# Nanobody mutations at the interface with a TF-B3 domain-containing protein

The target was a TF-B3 domain-containing protein from *Dovyalis caffra*.

Target sequence: MLVFSKELKDTDLRVRFSFPTSSLRHLDFGGNNFVDLYVKDSSDELRVIRCRKRDGEYDKPVLSKGWLQFVSDYNLRVADKVVLLREDDPHLGSQFRIEAKRKIILYGEETWGDVARDN

Starting nanobody, numbered sequentially along the chain: EVQLVESGGGQVETGGSLRLSCQASGSFSDDDSLAWFRQRPGKEREFVATIPGNGNGATYGSSVKGRFTISRDNAKSTVYLQMNSLKPEDTAVYYCYADVDDRQSWGQGTQVTVSS

All structures and outcomes were computed predictions, and none was measured in a laboratory.

## The CDRs around target L46 and Y38

The first design combined N54D and N56L in CDR2 with Q104N in CDR3. Binder N54 and N56 had only grazed target F34 and N32, respectively, whereas Q104 had hydrogen-bonded to target E45 and the backbone of L46. Checked in silico, the combination looked like a large downgrade, and the starting sequence remained the working design. No reliable pose emerged. The shorter asparagine may have fallen short of the glutamine's partners, but its effect could not be separated from the other two.

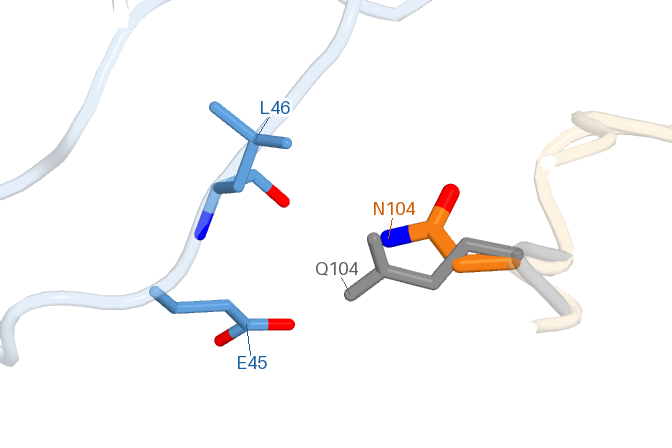
Q104N beside target E45 and L46, overlaid on the earlier pose, with the old side chain in gray, the new one in orange and target residues in blue. Throughout, dashed lines are the polar contacts of just the one model drawn; the text goes by what most predictions agree on, which may be fewer bonds.

T50S removed a methyl group from a CDR2 threonine that had both hydrogen-bonded to target Y38 and rested against it. The variant's predicted engagement with the target faded, and T50 was retained. The complex could not be modelled with confidence. Since serine keeps the hydroxyl, the methyl probably helped by contacting the ring or orienting the hydrogen bond.

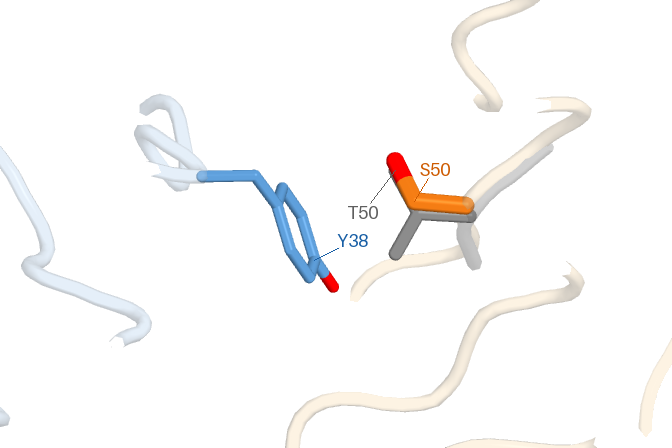
Binder T50S beside target Y38.

L34I altered a CDR1 residue that had made only marginal contact with target Y38. The predicted call was sharply reduced binding, with no dependable pose. So slight a contact did not explain the loss, although branching closer to the backbone might have disturbed the neighbouring binder residues S33 and A35.

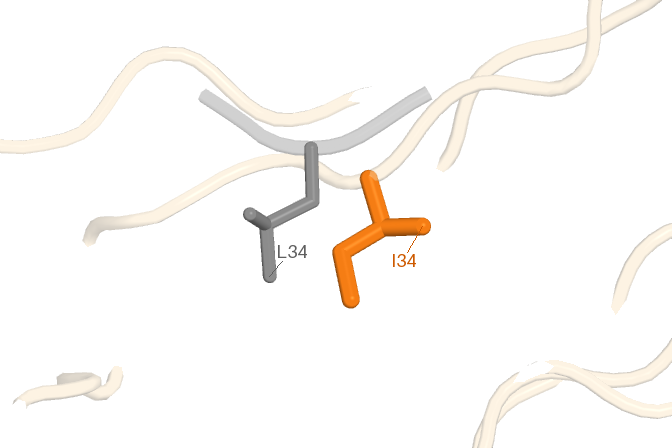
Binder L34I, with no target residue near enough to be drawn.

A35K placed a long, charged side chain in CDR1, where alanine had sat against target Y38. In a word, the prediction was worse, and by a wide margin. The binder could not be placed reliably. A space suited to a methyl group probably had no room for lysine, nor enough water around its charge.

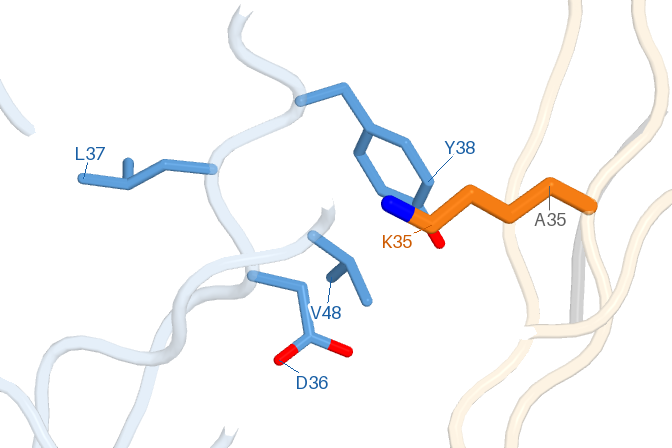
A35K overlaid on the earlier pose, with target D36, L37, Y38 and V48.

## CDR1 and CDR2 near target N32 and D36

G57D added an acidic side chain to a CDR2 glycine that had no persistent target contact. In silico, it looked like a severe downgrade, and its binding mode was unresolved. No lost contact accounted for this. Glycine may have allowed a loop conformation, or a close approach to the target, that a side chain would prevent.

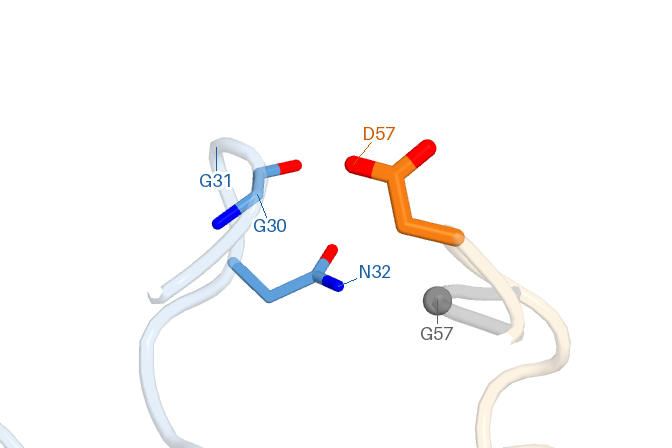
G57D overlaid on the earlier pose, near target G30, G31 and N32.

S33Y enlarged a CDR1 serine that had hydrogen-bonded to target D36 and R50 and touched V48. Modelled engagement fell steeply, and no trustworthy pose was found. The small hydroxyl apparently fitted among the charged target side chains, whereas tyrosine would carry its hydroxyl much farther out on a bulky ring.

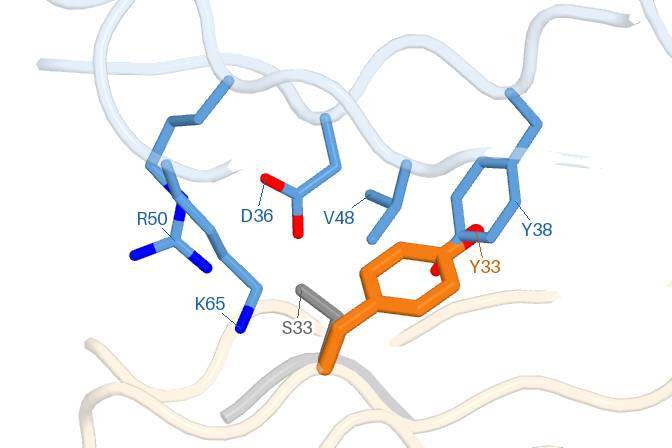
S33Y overlaid on the earlier pose, among target D36, Y38, V48, R50 and K65.

G57L returned to the glycine without steady contacts, this time with a hydrophobic residue. The prediction was for much weaker binding, again without a settled pose. Because aspartate and leucine fared alike, the cause was more likely added bulk or lost backbone freedom than charge.

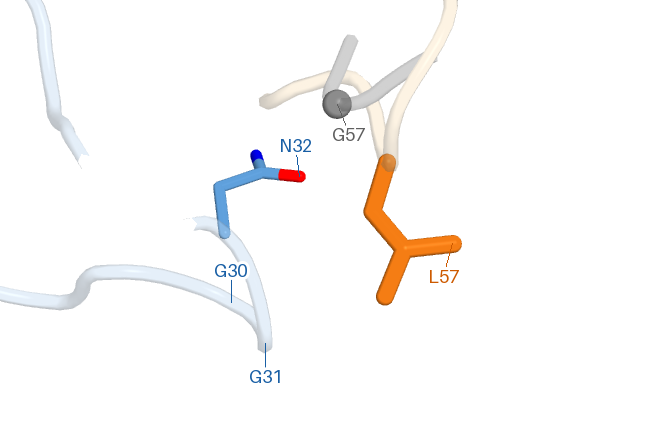
Binder G57L near target G30, G31 and N32.

## CDR3 and its neighbours along target V48 and K65

The next design joined D32F and L34F in CDR1 with D102E in CDR3. The original contacts were all light: D32 with target R50 and K65, L34 with target Y38, and D102 with target K65 and G66. The computed result was a major downgrade, with no reliable placement. Two new rings may have crowded CDR1, and an acid near basic target residues was removed, but no mutation was tested alone.

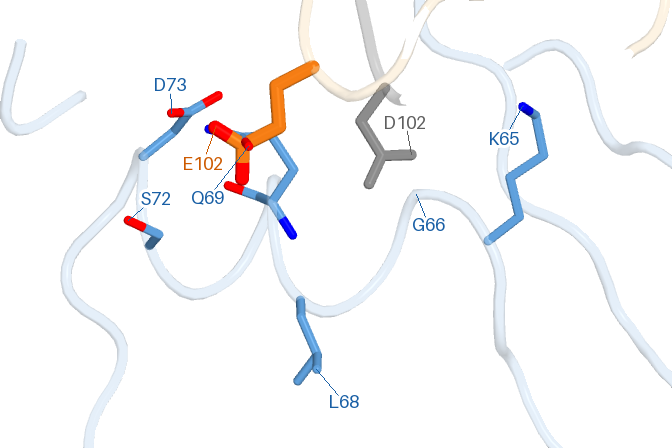
D102E overlaid on the earlier pose, with target K65, G66, L68, Q69, S72 and D73.

L34Y, G57N and Y97W were introduced together. Binder L34 had skimmed target Y38, G57 had lacked a steady partner, and Y97 in CDR3 had lain against target Y38 and L46. Engagement was predicted to drop greatly, and the pose became uncertain. Positions 34 and 57 had already been sensitive to single mutations, so the result said little about tryptophan at 97.

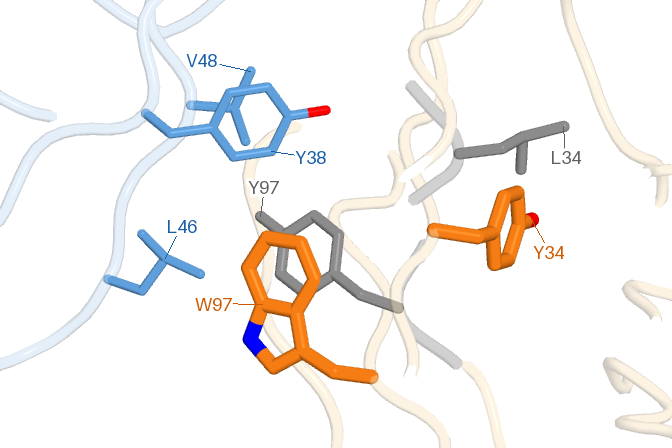
Binder Y97W and L34Y with target Y38, L46 and V48.

T50V, P52D and D99R changed three contacting residues. Binder T50 had hydrogen-bonded to target Y38, and P52 had leaned on target F34. Binder D99 had touched target V48 and held target K65 through packing, a salt bridge and a backbone hydrogen bond. The predicted call was greatly reduced binding, with no credible pose. Any of the three could have contributed: valine lacks the hydroxyl, aspartate put a charge beside an aromatic ring, and arginine brought positive charge toward a lysine.

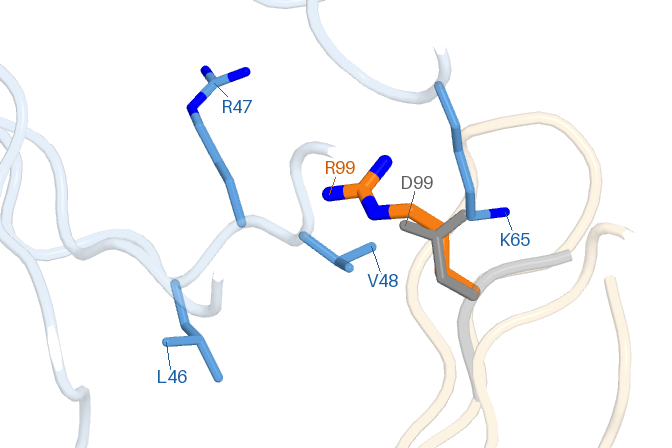
D99R overlaid on the earlier pose, with target L46, R47, V48 and K65.

S33M, Y97S and D99Y replaced the serine bonded to target D36 and R50, the tyrosine against target Y38 and L46, and the aspartate paired with target K65. Put briefly, the modelled outcome was far worse. New contacts could not be assigned. Losing the small hydroxyl at 33 was a plausible cause, given S33Y, although the other mutations may have shared in it.

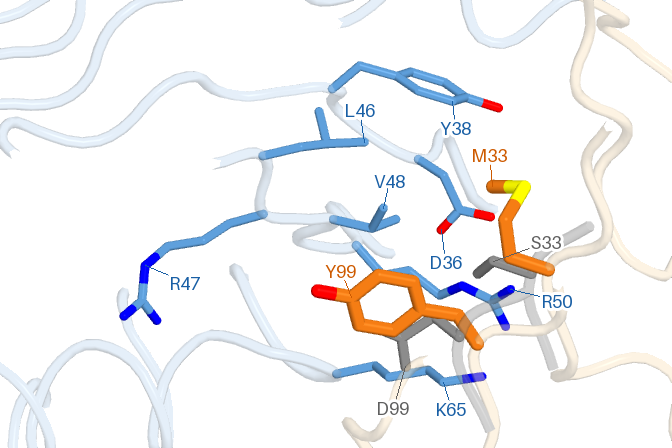
Binder S33M and D99Y with target D36, Y38, L46, R47, V48, R50 and K65.

## The interface edges near target G66 and F34

D102G removed a CDR3 side chain that had only brushed target K65 and G66. Checked in silico, it looked like an upgrade, and it became the working design. G102 made no steady target contact, but the framework gained several. Binder E46 settled against target G93, binder F47 formed a backbone-to-backbone hydrogen bond with that residue, and the binder's own K65 formed a salt bridge with target D28. A more flexible CDR3 may have let the nanobody sit slightly differently.

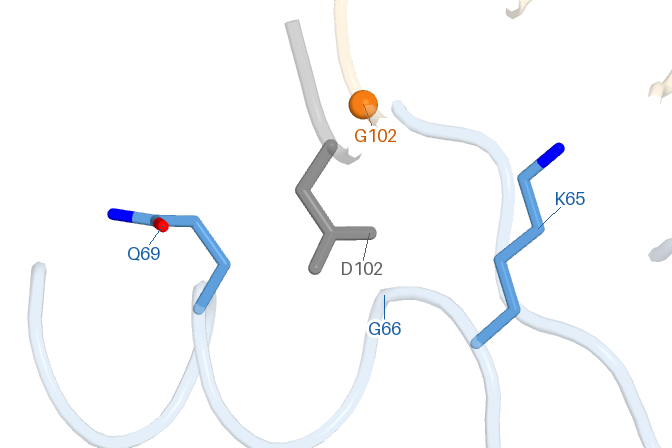
Binder D102G near target K65, G66 and Q69.

On this background, D99V, V100P and G102D were combined in CDR3. Only D99 had steady partners, target V48 and K65. The variant's predicted engagement weakened drastically, no dependable pose remained, and the mutations were dropped. G102D undid the preceding gain, and proline and valine may also have restricted the loop, but their separate effects were unknown.

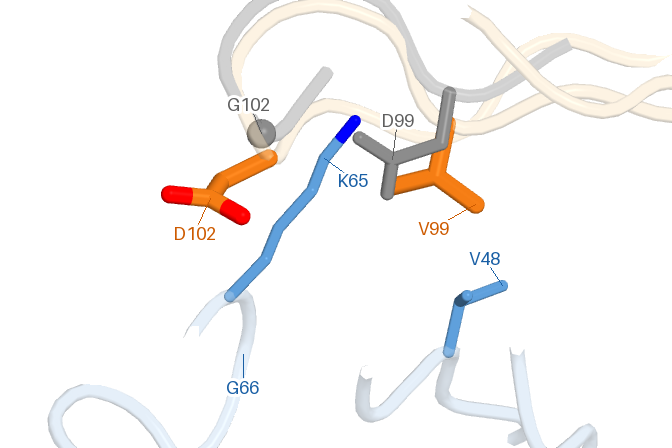
Binder D99V and G102D with target V48, K65 and G66.

N54T changed a CDR2 asparagine in glancing contact with target N32 and F34. The predicted call was enhanced binding, and T54 joined G102 in the working design. The threonine had no persistent partner. Both contacts with target G93 disappeared, as did a backbone hydrogen bond from binder D31 to target R50. The contacts therefore did not explain the gain, though they suggested that those with G93 were dispensable.

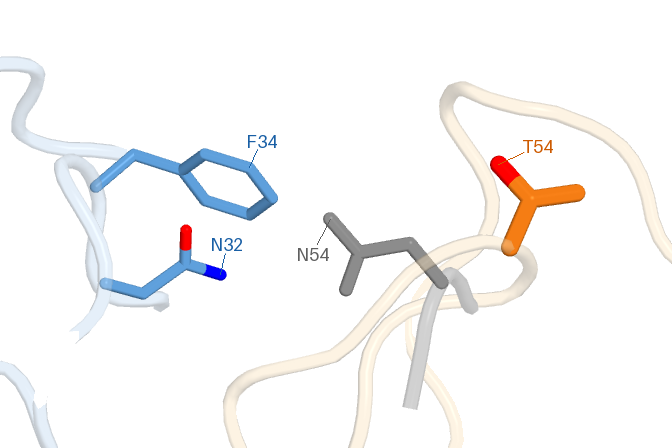
Binder N54T near target N32 and F34.

## The target's strand face

T50Y put a large aromatic residue in place of the threonine that had packed and hydrogen-bonded with target Y38. Summed up, the prediction was much worse than for the working design, with no secure pose. Taken with T50S, this suggested a closely fitted site in which serine filled too little space and tyrosine too much.

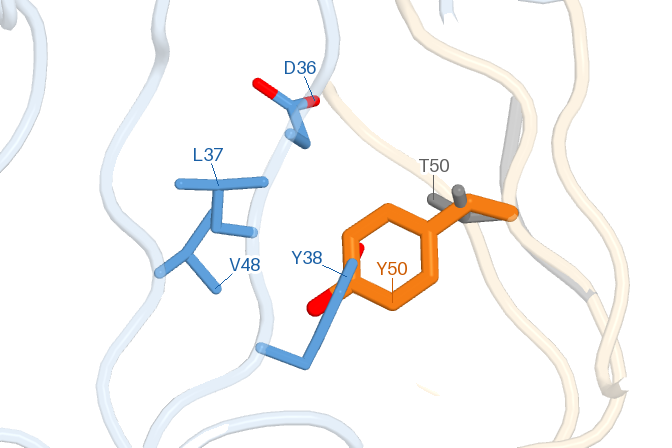
T50Y overlaid on the earlier pose, with target D36, L37, Y38 and V48.

D99L substituted a similarly shaped nonpolar residue for the aspartate that had touched target V48 and formed a salt bridge and backbone hydrogen bond with target K65. In silico, it looked roughly neutral, and D99 was kept. Leucine still contacted V48 but lost the interactions with K65, and binder Q104 lost its bond to the target L46 backbone. Meanwhile, binder E44 gained a salt bridge with target R97, and binder E46 a hydrogen bond to the target G93 backbone. The charge at 99 thus appeared replaceable, perhaps because these gains offset the losses.

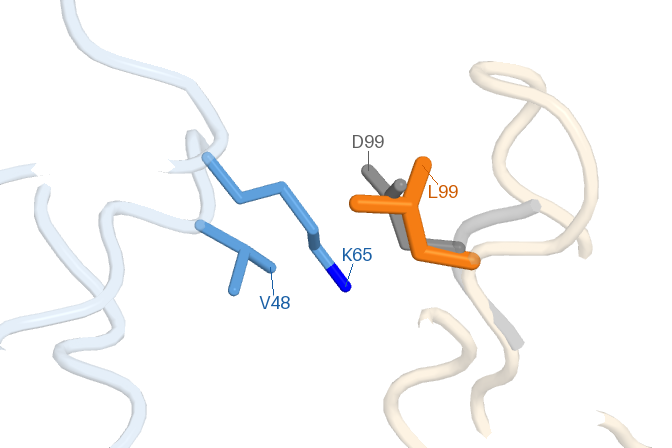
Binder D99L beside target V48 and K65.

S33Y was then tested in the updated working design, where the serine had hydrogen-bonded to target D36 and K65. Predicted engagement again faded severely, and the binder had no well-defined position. The same result on two backgrounds supported the inference that this polar site could not accommodate a ring.

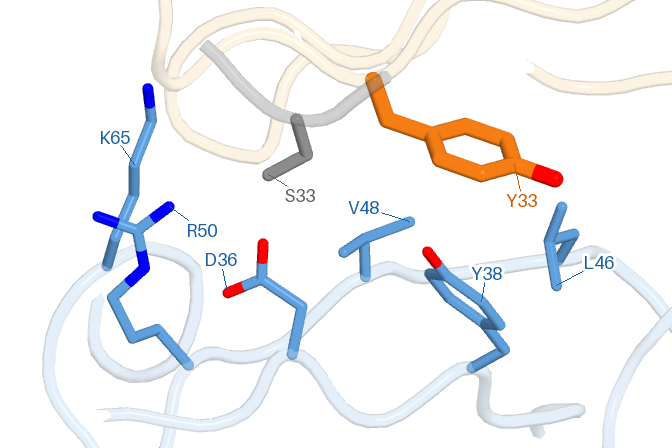
Binder S33Y among target D36, Y38, L46, V48, R50 and K65.

P52G and T59N in CDR2 were combined with Y97H in CDR3. Binder P52 had rested on target F34, T59 had lightly touched target D28, F29, G30 and V35, and Y97 had packed against target Y38, L46 and V48. The predicted call was stronger binding, and all three entered the working design.

N59 hydrogen-bonded to the backbone of target D28 and packed against V35. G52 only grazed target F34 and R50, and H97 kept faint contact with the tyrosine's former partners. Binder N56 now lay against target F34, G57 replaced N56 in a backbone hydrogen bond to target N32, and binder R40 packed against target H91. Binder D31 lost a salt bridge with target R50. CDR2 may have settled more favorably along the target, but no single mutation could be credited.

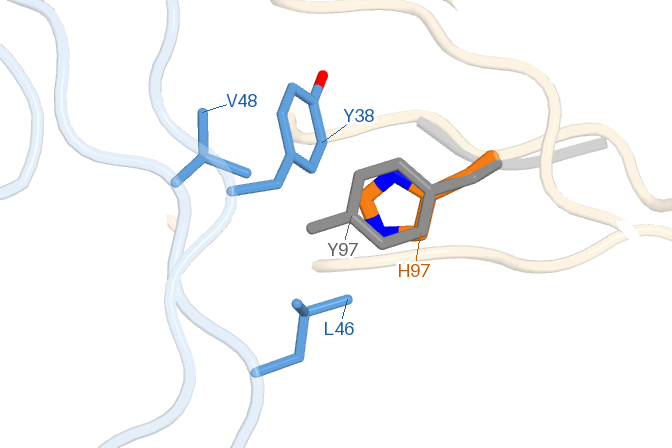
Binder Y97H with target Y38, L46 and V48.

## The interface as a whole

The best design carried P52G, N54T, T59N, Y97H and D102G. It was predicted to bind far better than the starting nanobody, and its interface was modelled with confidence.

Final sequence: EVQLVESGGGQVETGGSLRLSCQASGSFSDDDSLAWFRQRPGKEREFVATIGGTGNGANYGSSVKGRFTISRDNAKSTVYLQMNSLKPEDTAVYYCHADVDGRQSWGQGTQVTVSS

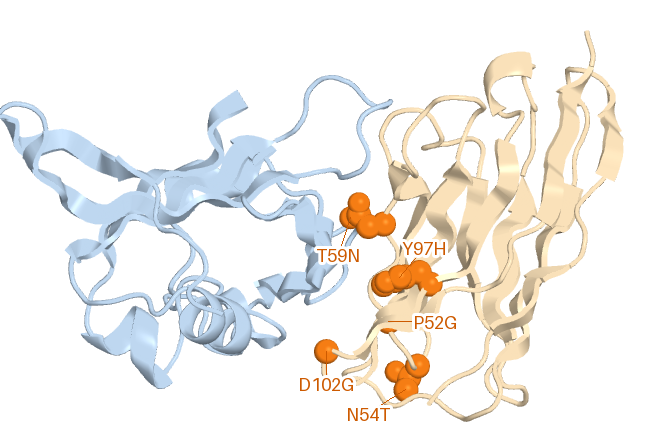
The final complex, with the target in pale blue, the binder in pale orange and side chains that differ from the start as orange spheres.

The predictions favored a binder that covered target Y38 and L46 with closely fitted side chains. Binder A35 and T50 met Y38, while the framework aromatics F37, F47 and W106 covered one or both residues. Around them, binder R40, E44 and K65 paired with target H91, K40 and D28, respectively. These framework residues were never mutated, so their roles rested on modelled contacts alone.

Among the tested binder positions, the predictions favored serine at 33 for hydrogen bonds to target D36, R50 and K65, along with leucine at 34, a small residue at 35, threonine at 50 and glycine at 57. Position 99 accepted aspartate or leucine, both of which contacted target V48. Glycine at 102 and threonine at 54 each helped without steady contacts of their own, whereas G52, N59 and H97 were supported only as a set. The changes to avoid, by these predictions, were bulky residues at 33 or 50, trimming T50 to serine, a long charged residue at 35, and replacement of L34 or G57, however little their side chains appeared to offer the target.